# Side-chain changes in a nanobody directed at small ubiquitin-related modifier

The starting design is a 117-residue nanobody, modelled with its CDR3 loop along a strand of the target, a plant (Pentapetalae) small ubiquitin-related modifier. All structures and changes in binding described here come from computation, not measurement.

Target sequence: MSGLTNQEEDKKPADQSAHINLKVKGQDGNEVFFRIKRSTQLKKLMNAYCDRQSVELNSIAFLFDGRRLRGEQTPDEVSLSFSLSICVK

Starting design: EVQLVESGGGLVQTGGSLRLSCTASGSISSFDFIGWYRQVPGTQYELVAGISSGGSIEYEDSVKGRFTISRDNAKNTLYLQMNSLKPEDTGMYYCAGNELGDIPLSWGQGTQVTVSS

Structure prediction before any mutation:
Amino acid sequence: MSGLTNQEEDKKPADQSAHINLKVKGQDGNEVFFRIKRSTQLKKLMNAYCDRQSVELNSIAFLFDGRRLRGEQTPDEVSLSFSLSICVK
Amino acid sequence: EVQLVESGGGLVQTGGSLRLSCTASGSISSFDFIGWYRQVPGTQYELVAGISSGGSIEYEDSVKGRFTISRDNAKNTLYLQMNSLKPEDTGMYYCAGNELGDIPLSWGQGTQVTVSS
């Protein structure tokens, strides 16, 4: 990950980078990469992933570090980084 | 579903230069975002440089002043001019982007850049 979200780092004006890169890994091992704004609700990513994989949103769960993500959350709210997400039905 | 093909990687000494190219199968001007990512072995991917549809350009802090991203819409090609290369720039460089209305990134296969001391 870029240094824009480091845990205790010198905060720079480059924090104006409003985007984050995310990886979603399905149970079949397929990976889909996204670039979204840190303020974007994860629902947009979830919908795009489901559309690409031709699955229903309510048939899968998006997980980060063992926690189920909700569509109303944003990357900023859950401190997402360039990490794996596992979908569990 | 646009295809992206990178070229221009190679072995170069510290202080050297390389120019990477990325050719798109569709119109490069239709991308909402297109840029260069790199992965140093054992690490996460990081954005090196990118261009947004409005023409905004961004660079990762460690490459500012050394790398220049540009595009040639007539040739459907994205470029990365890399000057003053350092060993820490070694990695696999990928061209990646998303077309307007599409959120998932499309990725090229990558081109290796190796900077020796």

Numbering is sequential along each chain and follows no antibody scheme. In CDR3, L105 forms a backbone hydrogen bond with target F33, while I103 and P104 lie against target F34 and the helix bearing K44, A48 and R52. Binder F33 (CDR1) and E58 (CDR2) meet target R35. Framework residues Y37, Q44, Y45 and W107 together cover target N21, F33 and F82. Each design is made from, and compared with, the best so far, called the template.

(1) F33G+L105F alters the binder phenylalanine resting on target R35 and the leucine lying along target F33, F34 and R35. According to the prediction, this variant binds worse than the template, which is retained. It cannot be placed reliably on the target. Losing the ring at 33 or crowding the strand at 105 could each be responsible.

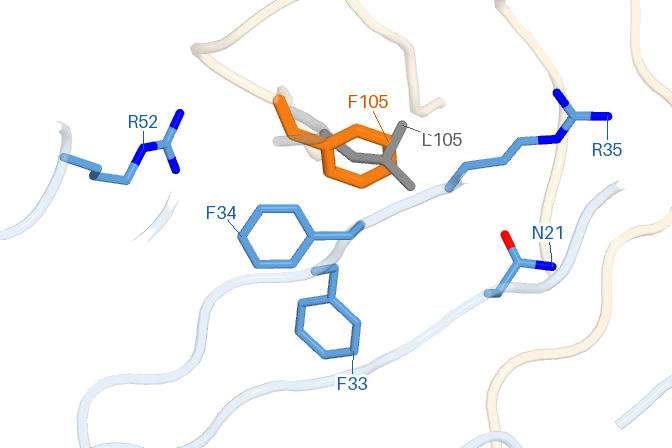
L105F overlaid on the template's pose, with the old side chain gray, the new one orange and target residues, including F33, F34 and R35, blue. These views use one predicted model apiece and draw its polar contacts as dashes; the text counts only contacts that most of the models share.

(2) I103D puts a charge in place of the CDR3 isoleucine that contacts target F34, K44 and A48. Predicted binding improves, and this design becomes the template. D103 only grazes target F34, but the binder shifts, and its neighbouring D102 forms a salt bridge with target K44. That pairing may outweigh the lost hydrophobic packing, which includes the contact of binder Q44 with target F82.

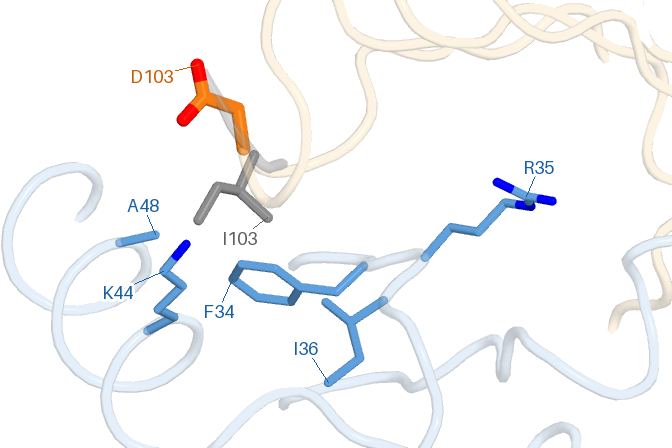
I103D beside target F34, K44 and A48.

(3) F33N+S52G+Y59L+L105V spans all three CDRs. Binder F33 and, lightly, S52 touch target R35, Y59 brushes target Q16, and L105 pairs with the target strand. The combination is likely a major setback and is dropped. No dependable binding geometry emerges. Shrinking both F33 and L105 plausibly removes support around target R35, though the four changes cannot be separated.

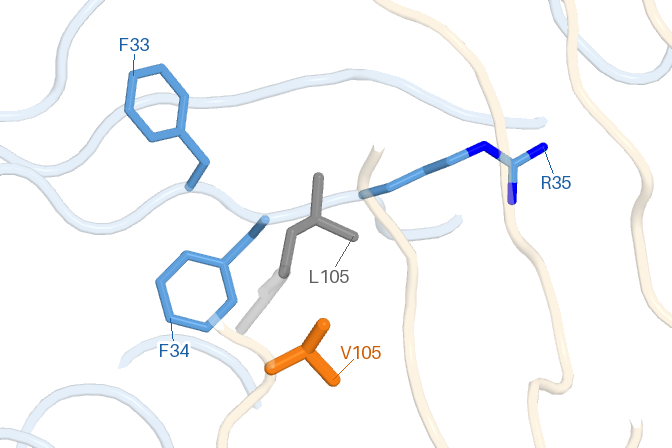
L105V superimposed on the template's pose, with target F33, F34 and R35.

(4) D102Y replaces the CDR3 aspartate that forms the salt bridge with target K44. The variant is predicted to bind much as the template does, so D102 stays. In a shifted pose, the tyrosine lies against the same lysine. Packing of the ring on the lysine's long side chain may roughly repay the lost charge pair.

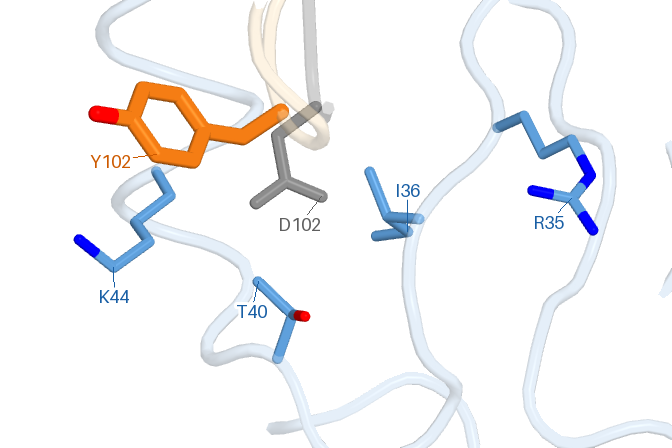
D102Y with target I36, T40 and K44.

(5) E58D+L105N shortens the CDR2 glutamate that touches target Q16 and pairs with R35, and makes the strand-contacting leucine polar. Modelled binding deteriorates sharply, and the template stands. The binder's position is too uncertain to assign contacts. Aspartate may fall short of the arginine, and asparagine may be a poor partner for target F33 and F34.

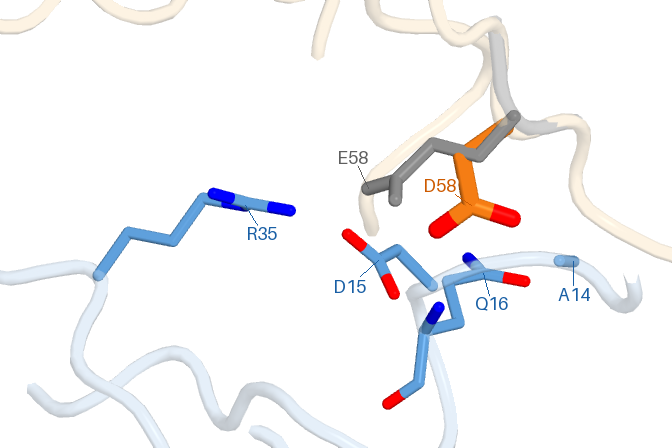
E58D laid onto the template's pose, near target Q16 and R35.

(6) F33Y+L105V adds a hydroxyl to the binder ring on target R35 and trims the leucine on target F33, F34 and R35. This is likely a large step backward, and neither change is kept. The model finds no convincing placement. Valine is shorter than leucine and branches nearer the backbone, so it may fit the strand badly, although the tyrosine could also contribute.

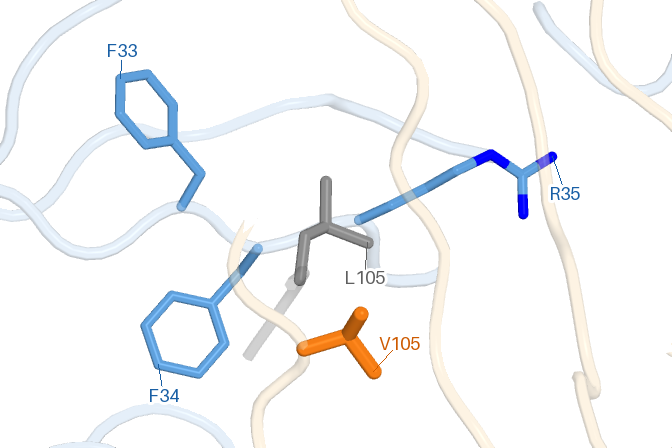
L105V set on the template's pose against target F33, F34 and R35.

(7) I57L+G101E changes a CDR2 and a CDR3 residue, neither in steady contact with the target. According to the prediction, the variant binds better, and both changes pass into the template. L57 still has no regular partner, while E101 just reaches target K37. The pose shifts, bringing binder D102 against target I36. Charge attraction or a reseated loop may help, but these modest contacts do not clearly explain the gain.

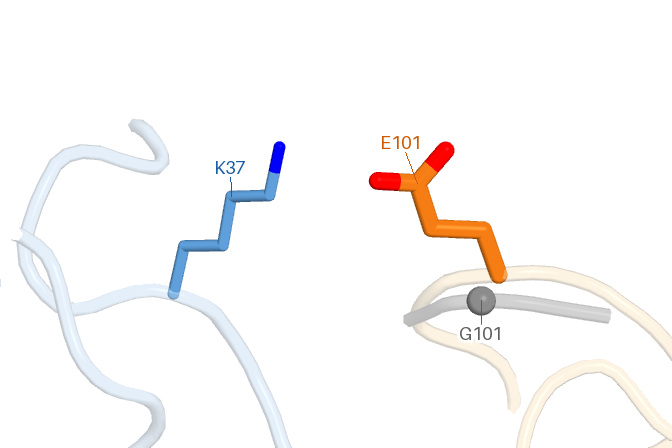
G101E beside target K37.

(8) F33Q+L105R replaces the binder ring on target R35 and the leucine that now lies on target F33 and F34. Computed binding falls steeply, leaving the template as it is. No trustworthy pose results. Both changes remove hydrophobic surface, and arginine brings a positive charge near target R35, either of which could unsettle the interface.

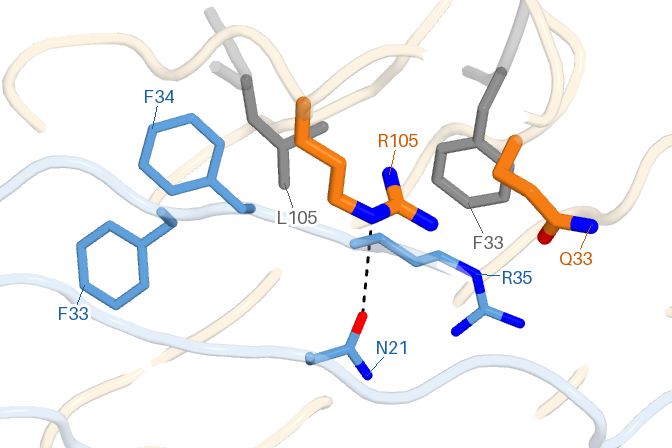
F33Q+L105R with target N21, F33, F34 and R35.

(9) D32E+S52D+E101G+P104I involves all three CDRs. Binder D32 has no steady partner, S52 and E101 skim target R35 and K37 respectively, and P104 sits on target V32, F34 and R52. The set is likely an improvement and becomes the template. I104 keeps the proline's partners, E32 brushes target H19, and D52 and G101 make no lasting contact. As the pose shifts, binder D103 takes over target I36 and the K44 salt bridge from D102, and gains a backbone hydrogen bond with target R35. Removing proline may let CDR3 pair further along the strand, though this design does not isolate that change.

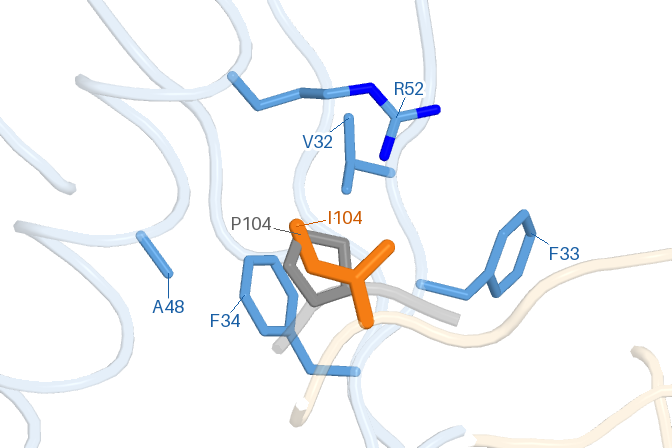
P104I among target V32, F34, A48 and R52.

(10) E58D+L105I alters a CDR2 glutamate that by now has no steady contact, along with the leucine on target F33, F34 and R35. The variant is predicted to bind far worse and is discarded. Its placement is unresolved. With E58 already disengaged, suspicion falls on position 105, where even an isomer of leucine may have an unsuitable shape.

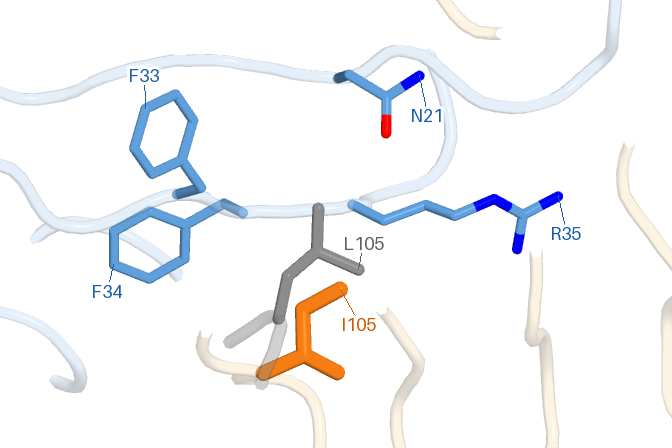
L105I overlaid on the template's pose, beside target F33, F34 and R35.

(11) N98L+D103W changes two CDR3 residues: N98 lightly touches target R35, while D103 bonds to the R35 backbone, contacts I36 and pairs with K44. Predicted binding deteriorates, so the template is unchanged. L98 rests on target R35, and W103 keeps the backbone bond while covering target F34, I36 and K44. The pose shifts, with binder I104 reaching target A48 and binder Q44 leaving target S83. The added packing may not repay the lost salt bridge and the accommodation of so large a ring.

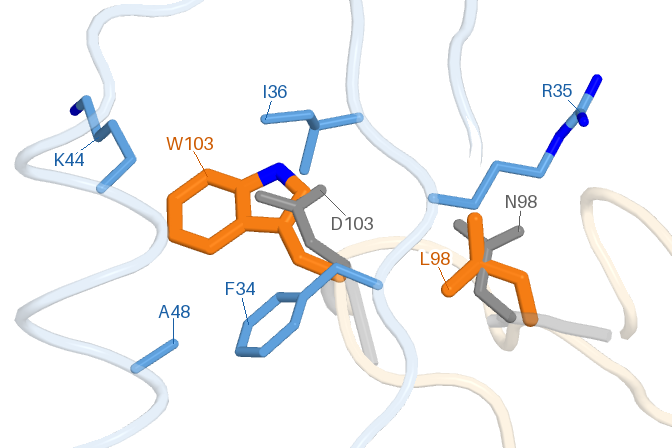
N98L+D103W with target F34, R35, I36 and K44.

(12) D102T+D103I removes two CDR3 charges, D102 now lacking a steady partner and D103 engaging target R35, I36 and K44. This is likely an improvement, and both changes are carried forward. T102 makes no regular contact. I103 gives up the salt bridge but keeps the backbone bond and nestles against target F34, I36, K44 and A48, while binder I104 also reaches A48. Since aspartate is preferred in design 2, isoleucine may pay off only once the loop pairs further along the strand. A contribution from D102T remains possible.

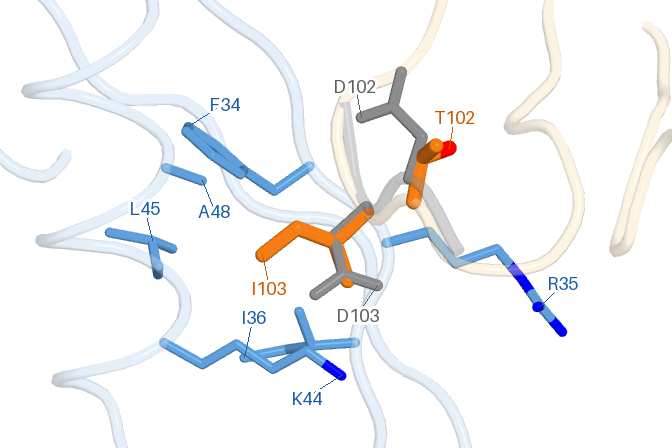
D102T+D103I beside target F34, I36, K44 and A48.

(13) E32D+L105K shortens a CDR1 residue that grazes target H19 and R35, and replaces the strand-paired leucine with lysine. According to the prediction, the variant binds far worse, and it is set aside. The binder adopts a different pose, in which D32 has no steady contact and K105 merely brushes target R52. Because earlier templates tolerate D32, a charge on the aromatic stretch of the strand is the likelier cause.

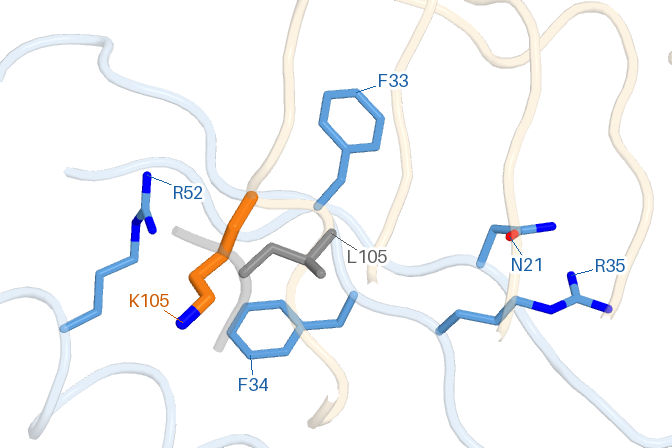
L105K with target F33, F34, R35 and R52.

(14) Y59N replaces a CDR2 tyrosine that has no consistent contact with the target. Computed binding holds steady, and the template keeps its tyrosine. N59 makes only a glancing contact with target K11, which suggests that this position is peripheral.

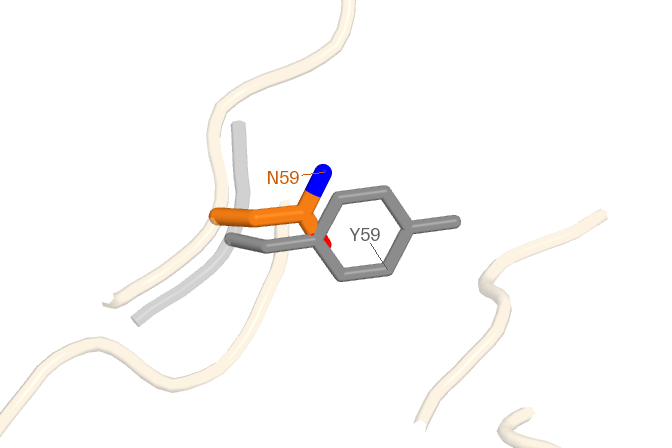
Y59N, with no target residue near enough to be drawn.

(15) I104P returns proline to the CDR3 position that contacts target V32, F34, A48 and R52. It is likely a severe setback, and I104 is retained. Proline holds only target F34 and R52. Binder I103 also loses its backbone bond to target R35, and L105 its packing on that residue. Proline's ring probably constrains the loop so that its neighbours cannot lie fully along the strand, which supports a role for P104I in design 9.

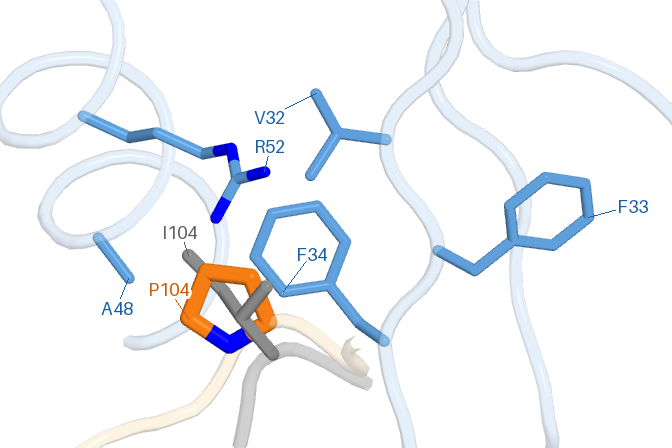
I104P among target V32, F34, A48 and R52.

(16) E32Y+Y59R+I103F+L105M alters binder E32, which skims target H19 and R35, and Y59, which has no steady partner. It also changes I103, lodged between the target's strand and helix, and L105 on the strand. The variant is predicted to bind far worse and is not adopted. Y32 grazes target H19, R59 stays unengaged, and M105 keeps the leucine's contacts. F103 retains the backbone bond but loses target F34 and A48, while binder Y45 leaves target F33. A poor aromatic fit at 103 would agree with design 11, but no single change can be blamed.

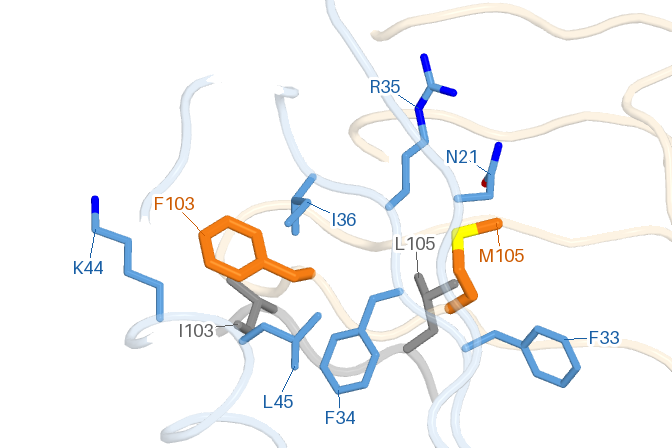
I103F+L105M with target F33, F34, R35, I36 and K44.

The best design overall is design 12, which has a confidently modelled interface and is predicted to bind far better than the start. It carries D32E+S52D+I57L+D102T+P104I, with G101 and I103 having been changed and then restored.

Final design: EVQLVESGGGLVQTGGSLRLSCTASGSISSFEFIGWYRQVPGTQYELVAGIDSGGSLEYEDSVKGRFTISRDNAKNTLYLQMNSLKPEDTGMYYCAGNELGTIILSWGQGTQVTVSS

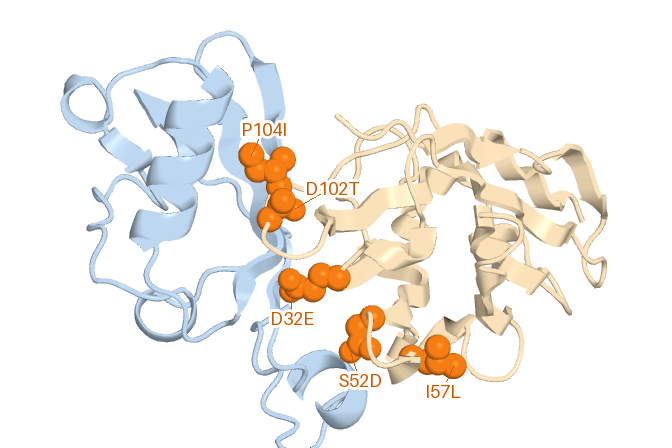
The final complex, with the target pale blue, the binder pale orange and side chains that differ from the start as orange spheres.

The predictions favor a binder whose CDR3 positions 103 to 105 run along the target strand, making backbone hydrogen bonds to target R35 and F33 and presenting aliphatic side chains around target F34. Isoleucine at 104, reaching target V32, A48 and R52, has the most direct support. With it in place, isoleucine also appears to suit 103. Leucine is favored at 105, since every design that replaces it fares worse, although it is never changed alone.

Around this core, the best model keeps binder F33 on target R35, the framework aromatics Y37, Y45 and W107 over target N21, F33 and F82, and the polar binder Q44 hydrogen-bonded to the backbone of target S83. Binder positions 59 and 102 appear more tolerant, and a salt bridge to target K44 seems dispensable. The predictions argue against proline at 104 and, less directly, against aromatic bulk at 103 and charged, polar or differently shaped side chains at 105.